The binder covers a surface of a HEAT repeat domain-containing protein from Mycobacteriales that includes an N-terminal loop, a largely nonpolar helical patch, and neighboring helices rich in tryptophan and arginine. All structures and effects on binding described here are computed, not measured.

Target sequence: MPGRIWQTTPQRSVERECQGRGRIPFAEACCRMLDGDDSDPGLIVALGGPPGQALIDRGLPPHLRYWLRVWAARGLFWAWDDLALPQLIEAGEDEHWRVREWVGKIAGRYALPRTREVLERLVHDDVPRVRTAAVRALGVLGDD

Starting design, an 80-residue minibinder: MESESESESSEEERIRKEAAPLLEKIKELYQEVGNEKQFKKFLKKVDKLLDKFLDSPVGQYVLAQFIKSLEDLKNKFKSQ

Predicted complex (target, then binder):
Amino acid sequence: MPGRIWQTTPQRSVERECQGRGRIPFAEACCRMLDGDDSDPGLIVALGGPPGQALIDRGLPPHLRYWLRVWAARGLFWAWDDLALPQLIEAGEDEHWRVREWVGKIAGRYALPRTREVLERLVHDDVPRVRTAAVRALGVLGDD
Amino acid sequence: MESESESESSEEERIRKEAAPLLEKIKELYQEVGNEKQFKKFLKKVDKLLDKFLDSPVGQYVLAQFIKSLEDLKNKFKSQ
């Protein structure tokens, strides 16, 4: 049976969810999910789309739970609030490289100067895409 | 249901067509899985396979299909 195609984009889905919850509550929910929370199925589906629904349907398998953190970071990429900054900085230490890549992308998109120390570590990350995102973000921040 | 408001019908077919070889590759990678350690390696290989596609509708579709089938795949080596 062919699966369902996501009828919107991640960006549009995030923006709609953020509009519905309000900017601060949305960022707080993303921070909780980035910190490992899995108790908000509406957010999981809004941020992850059909993959998110599939994870819920399969009981949130432990080996795939990192996708929730990845999608929470993607949510903050499209709908940022500065309250998320401490959690974003901690996400630079995430075990999964996709989360660390999003840290670099978010830091660059919003030109977050307080992420400089994290980015300086991430330019030495084991994963090339994480290094690339960190280098680009430092370029946006410029020299001190 | 089909709707003319869903003018992306041919786009959906393109996505499914492009996803098919990725899904087949995932099935091939699974052939070598016989225990939990190999399953974790398999998950990493699937993650890497999606690397170029994750931000695209193709990658989202493949990820969703993979997750839907995951429990069936896991059950084949469930013995500790």
């Amino acid at each position: 049976m062919p699966g369902r195609i996501w009828q919107t984009t991640p960006q549009r889905s995030v923006e709609r969810e953020c509009q519905g919850r309000g900017r601060i509550p949305f960022a707080e929910a993303c921070c909780r999910m980035l910190d490992g929370d899995d108790s908000d199925p509406g957010l999981i589906v809004a941020l992850g789309g059909p993959p998110g629904q599939a994870l819920i349907d399969r009981g949130l398998p432990p080996h795939l739970r990192y996708w929730l953190r990845v999608w929470a970071a993607r949510g903050l990429f499209w709908a940022w609030d500065d309250l998320a900054l401490p959690q974003l900085i901690e996400a630079g230490e995430d075990e999964h490289w996709r989360v660390r890549e999003w840290v670099g992308k978010i830091a660059g998109r919003y030109a977050l100067p307080r992420t400089r120390e994290v980015l300086e570590r991430l330019v030495h990350d084991d994963v090339p895409r994480v290094r690339t995102a960190a280098v680009r973000a430092l370029g946006v921040l410029g020299d001190d | 249901m089909e709707s003319e408001s869903e003018s992306e019908s041919s786009e959906e077919e393109r996505i499914r067509k492009e996803a098919a070889p990725l899904l087949e590759k995932i099935k091939e990678l699974y052939q070598e899985v016989g225990n939990e350690k190999q399953f974790k390696k398999f998950l990493k290989k699937v993650d890497k396979l999606l690397d170029k596609f994750l931000d695209s509708p193709v990658g989202q579709y493949v990820l969703a299909q993979f997750i839907k089938s995951l429990e069936d795949l896991k059950n084949k080596f469930k013995s500790q």

Trial 1 changes D to E at position 51 and A to I at position 64. In binder helix 2, D51 rests against target W97 and forms salt bridges with R98 and R129, while A64 in helix 3 meets target P50 and P51. The pair is expected to hurt. I64 keeps the proline contacts, but E51 loses both salt bridges, perhaps because its longer chain misplaces the charge. Either substitution could be responsible.

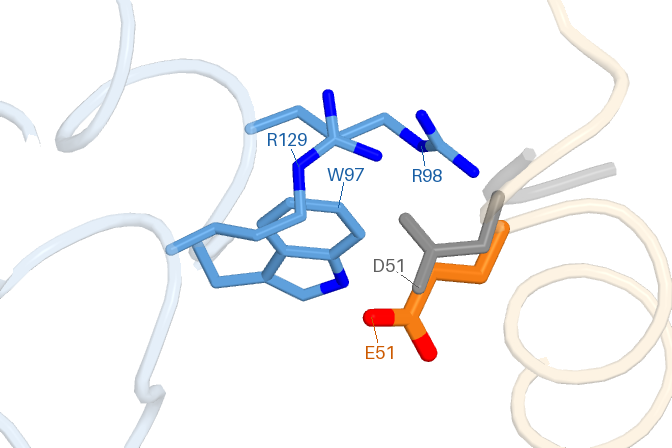
D to E at position 51, with the old side chain gray, the new one orange, and target W97, R98 and R129 blue. Here and below, any dashes link polar atoms that lie close in one sampled model; some don't hold up in repeat predictions, and the text doesn't count them.

Trial 2 changes E to R at position 12 and D to N at position 47. E12 in helix 1 touches target I5 and hydrogen-bonds to Q7; D47 in helix 2 bonds to target Y66 and pairs with R98. The variant scores below the starting design. The binder shifts, R12 lies against target W6, and N47 holds R98 through hydrogen bonds alone. Losing the salt bridge and several contacts with target I5 may both contribute.

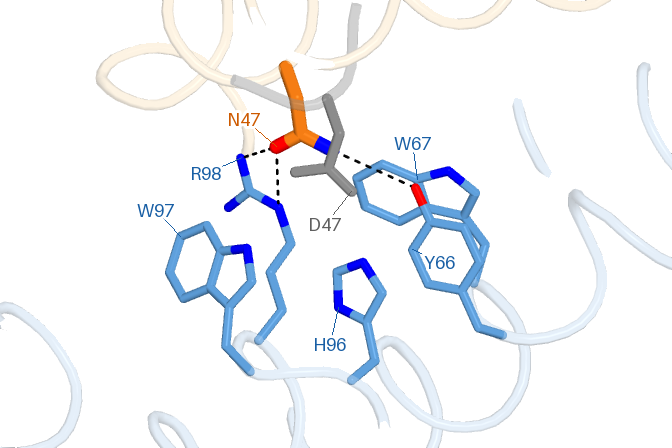
D to N at position 47, near target Y66, W97 and R98.

Trial 3 changes I to A at position 67, where helix 3 nestles against target P51, A54 and L55. This is predicted to be strongly deleterious, and no reliable complex emerges. A lone methyl group probably cannot cover this nonpolar patch.

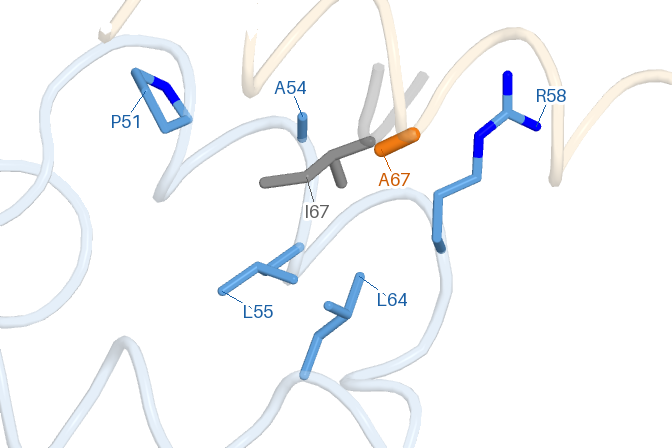
I to A at position 67, overlaid on the earlier pose beside target P51, A54 and L55.

Trial 4 changes I to M at position 15, a helix 1 contact with target I5. The variant is predicted to bind more weakly, so the starting design remains the current lead. M15 still reaches I5, but neighboring hydrogen bonds to target Q7 and G3 disappear. Branched isoleucine may steady the target loop better than flexible methionine.

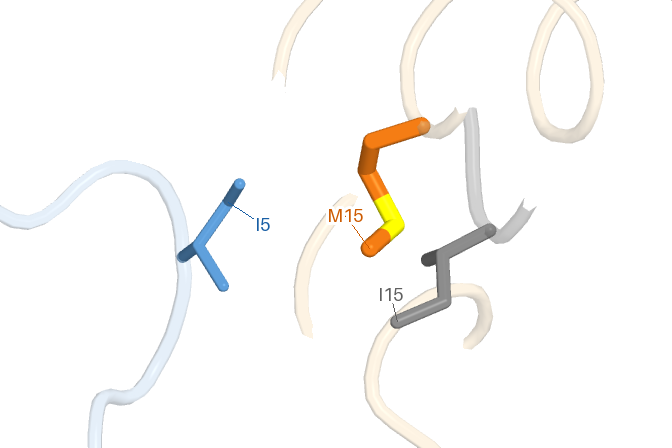
I to M at position 15, beside target I5.

Trial 5 changes E to D at position 12 and E to V at position 71. E12 contacts target I5 and Q7, whereas E71, in a loop, has no consistent partner. The pair is predicted to be beneficial and gives the new current lead. D12 keeps only the I5 contact, and V71 leans on target R58, plausibly using the arginine's aliphatic stem. Binder D55 also pairs with target R74, although that bridge appears in poorer variants too. Neither substitution can be credited alone.

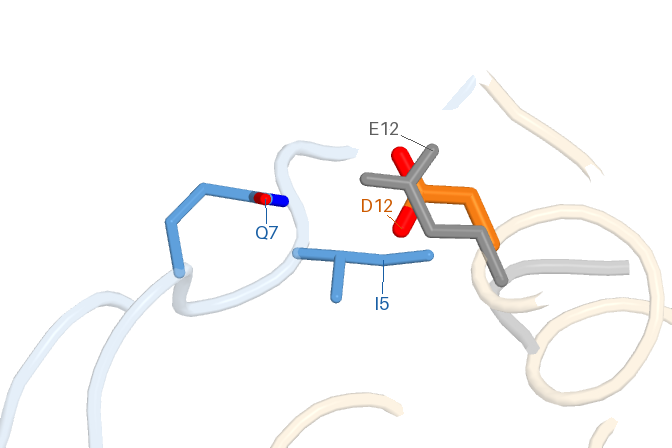
E to D at position 12, with target I5 and Q7.

Trial 6 changes E to D at position 36 and D to Y at position 47, both in helix 2. E36 grazes target H63, while D47 bonds to target Y66 and H96 and pairs with R98. The result scores far below the current lead, with no dependable binding arrangement. Replacing an arginine's acidic partner with a bulky ring is a plausible cause, though position 36 may contribute.

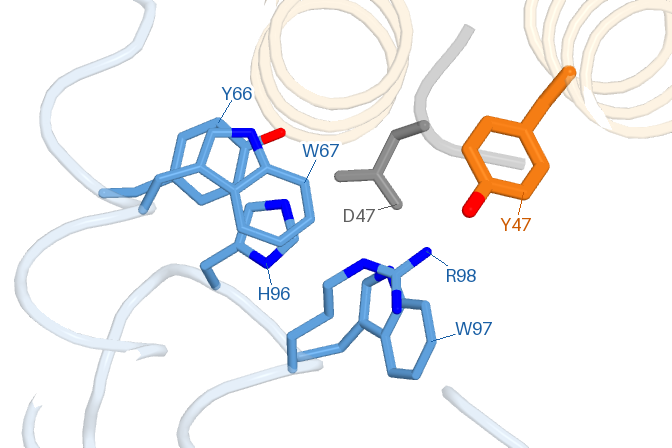
D to Y at position 47, overlaid on the earlier pose near target Y66, H96 and R98.

Trial 7 changes V to I at position 71, which rests on target R58. The substitution is predicted to be neutral and is not kept. I71 only brushes R58, so the extra carbon seems to add nothing useful.

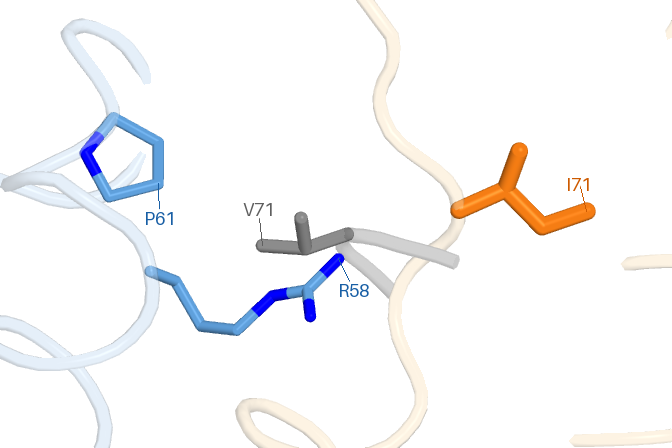
V to I at position 71, with target R58 and P61.

Trial 8 changes L to R at position 63 and K to F at position 68, both in helix 3. L63 sits against target P51 and W67; K68 skims target G3, A54 and R58. Together they are expected to hurt badly, and the binder cannot be placed with confidence. A charge forced into a hydrophobic contact is a likely problem, but the phenylalanine is not tested separately.

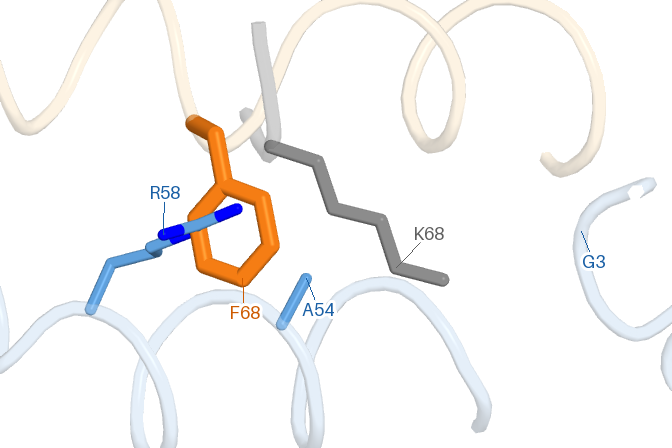
K to F at position 68, overlaid on the earlier pose beside target G3, A54 and R58.

Trial 9 changes D to E at position 51 and K to I at position 68. D51 engages target W97, R98 and R129, while K68 makes only glancing contacts. The variant scores about level with the current lead, which stands. E51 again loses the salt bridges but lies against target W97 and R129, and I68 settles against target R58. Added packing may offset the lost charge pairing.

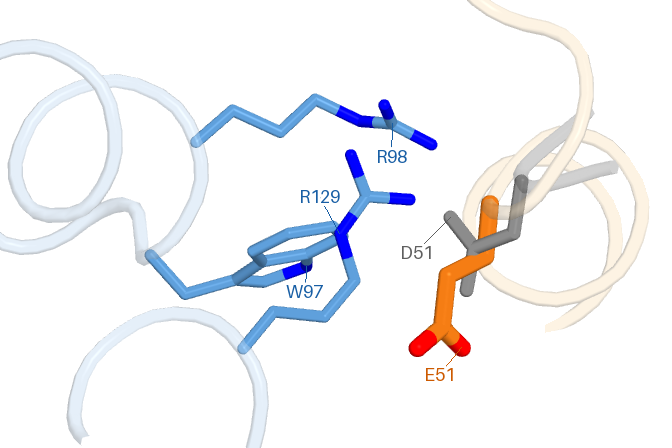
D to E at position 51, among target W97, R98 and R129.

Trial 10 changes Q to E at position 60, where helix 3 meets target W6. This design is predicted to bind more tightly and becomes the current lead. E60 retains the W6 contact and adds a salt bridge to target R74. Because glutamate is nearly the same shape as glutamine, the new charge probably explains the gain.

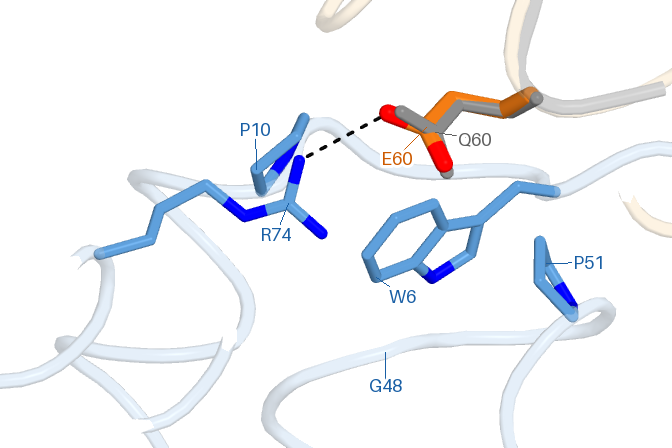
Q to E at position 60, with target W6 and R74.

Trial 11 changes K to E at position 40, a helix 2 site with no persistent contact in the current lead. Little effect is expected, and the lysine stays. E40 touches target H63, apparently too peripherally to matter.

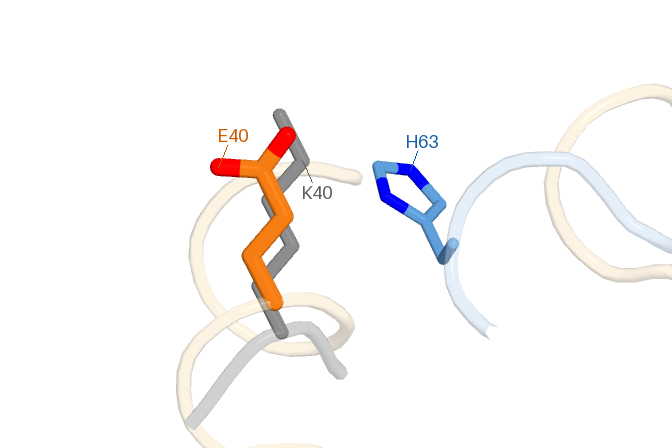
K to E at position 40, beside target H63.

Trial 12 changes D to S at position 51 and L to D at position 54. D51 touches target W97, pairs with R98 and has a backbone hydrogen bond with R129; loop residue L54 lies against target W67 and R98. The variant scores above the current lead and replaces it. S51 keeps the W97 and R129 contacts, while D54 forms salt bridges with both arginines, despite the nearby negative charge of target E101. The acid may be better placed at position 54, though the substitutions are only tested together.

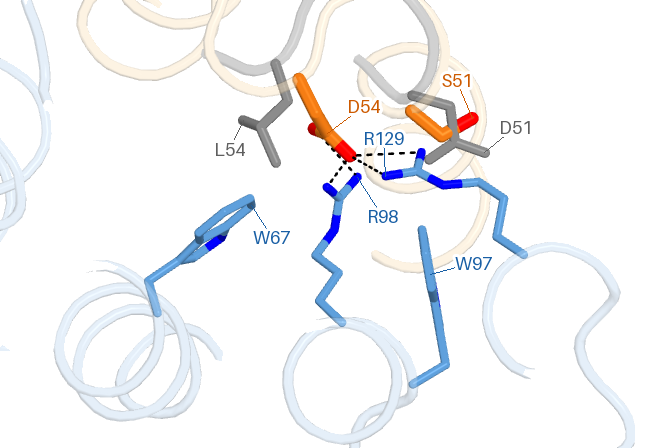
D to S at position 51 and L to D at position 54, with target W67, W97, R98 and R129.

Trial 13 changes E to F at position 11 and Q to E at position 65. E11 in helix 1 lacks a stable partner, and Q65 in helix 3 lightly touches target G3 and R4. The pair is predicted to be neutral and is set aside. F11 reaches target I5, E65 grazes G3, and binder D12 gains a hydrogen bond to target Q7. The contacts do not explain why no benefit follows.

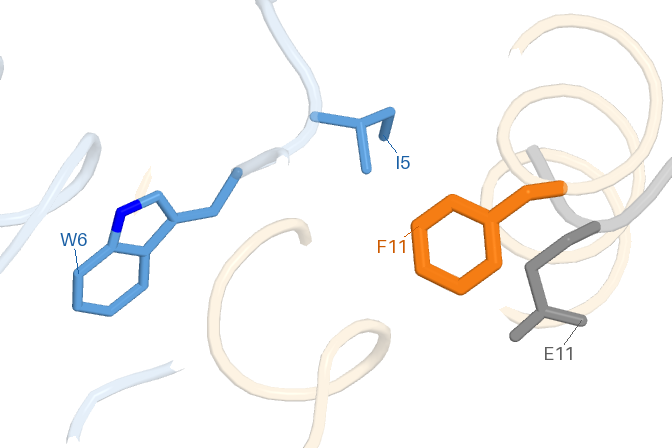
E to F at position 11, near target I5 and W6.

Trial 14 changes I to V at position 15 and Y to D at position 61. I15 contacts target I5, and Y61 in helix 3 lies along target G3, R4 and I5. The variant is predicted to bind far more weakly, without a trustworthy bound structure. Both substitutions remove nonpolar surface facing the N-terminal loop, which probably loosens the hold on it.

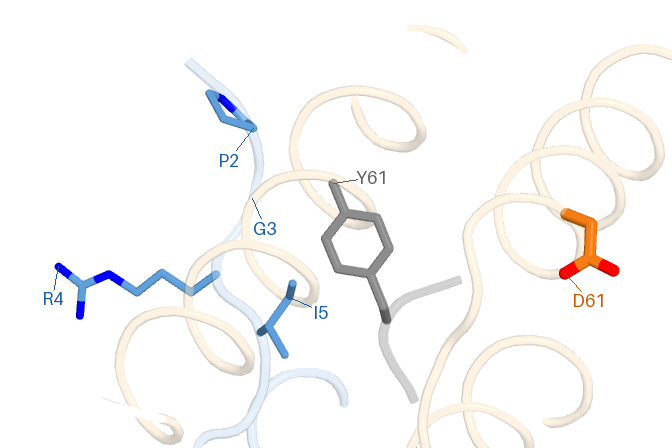
Y to D at position 61, overlaid on the earlier pose along target P2, G3, R4 and I5.

Trial 15 changes L to V at position 70, a loop contact with target L64. It is expected neither to help nor to hurt, and leucine is retained. V70 still meets L64, suggesting that a smaller hydrophobe suffices, although binder E36 and K40 lose touch with target H63.

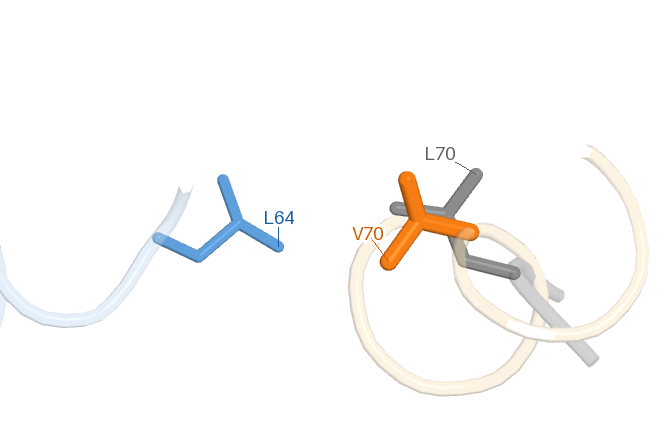
L to V at position 70, beside target L64.

Trial 16 changes K to H at position 68, which has a backbone hydrogen bond with target R58. The variant scores on a par with the current lead and is not adopted. H68 adds contact with target A54 and preserves the backbone bond, which presumably depends little on this side chain.

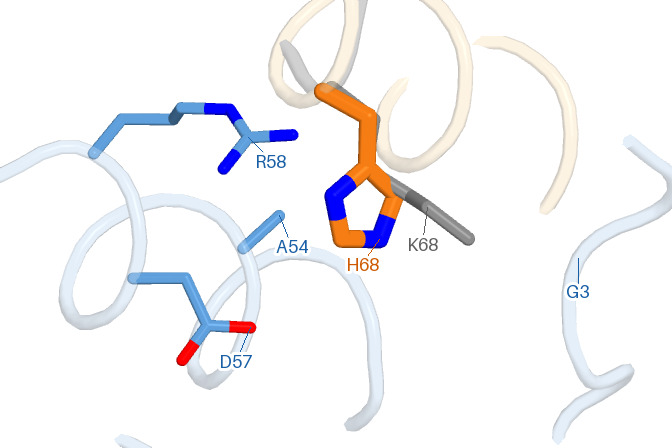
K to H at position 68, with target A54 and R58.

Trial 17 combines K to H at position 68 with K to L at position 74. K68 bonds to target R58, while K74 in helix 4 has no regular contact. The combination is predicted to be neutral, so both lysines remain. H68 touches target A54 and D57 and adds a hydrogen bond to R58; L74 reaches target P61 and L64. These edge contacts may be too exposed to contribute much.

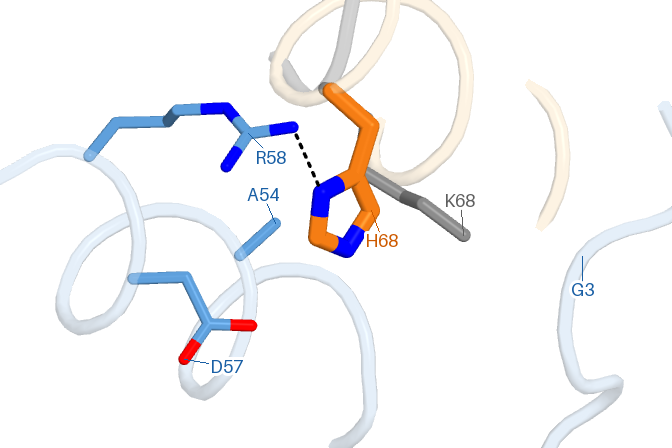
K to H at position 68, near target A54, D57 and R58.

Trial 18 repeats K to E at position 40, where the lysine now rests against target H63. No appreciable change in binding is predicted, and the current lead holds. E40 makes the same contact, suggesting that the sign of the charge matters little here.

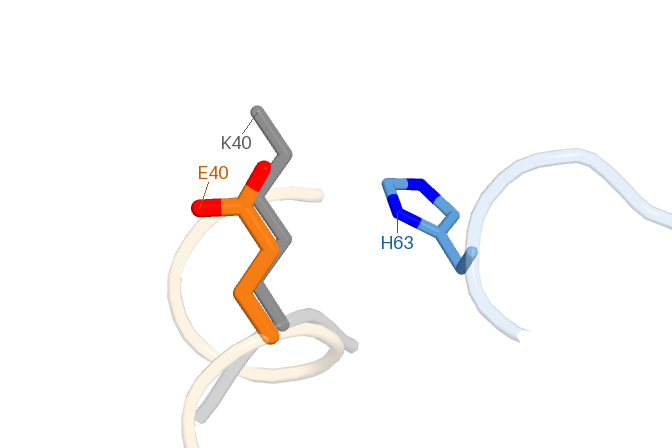
K to E at position 40, next to target H63.

The best design comes from trial 12 and is predicted to bind far more tightly than the start. It carries E to D at position 12, D to S at position 51, L to D at position 54, Q to E at position 60 and E to V at position 71.

Final sequence: MESESESESSEDERIRKEAAPLLEKIKELYQEVGNEKQFKKFLKKVDKLLSKFDDSPVGEYVLAQFIKSLVDLKNKFKSQ

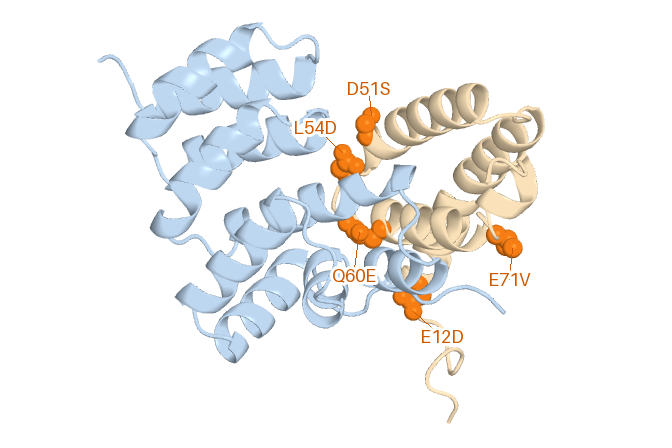
The final complex, with the target pale blue, the binder pale orange, and side chains that differ from the start as orange spheres.

The predictions favor a binder that joins hydrophobic packing to well-placed acids. On helix 3, I67 supplies nonpolar bulk against target P51, A54 and L55, alongside L63 against target P51 and W67. Branched I15 and aromatic Y61 hold the target's N-terminal loop. Acids at binder positions 47 and 54 engage target R98, with D54 also reaching R129 and a small serine at position 51, while D55 and E60 pair with target R74. Binder positions 40 and 68 tolerate some variation, and positions 70 and 71 accept similar aliphatic residues. The predictions disfavor alanine at position 67 and methionine at position 15. On the less certain evidence of paired substitutions, they also argue against putting a charge at position 61 or 63, or removing the acid at position 47.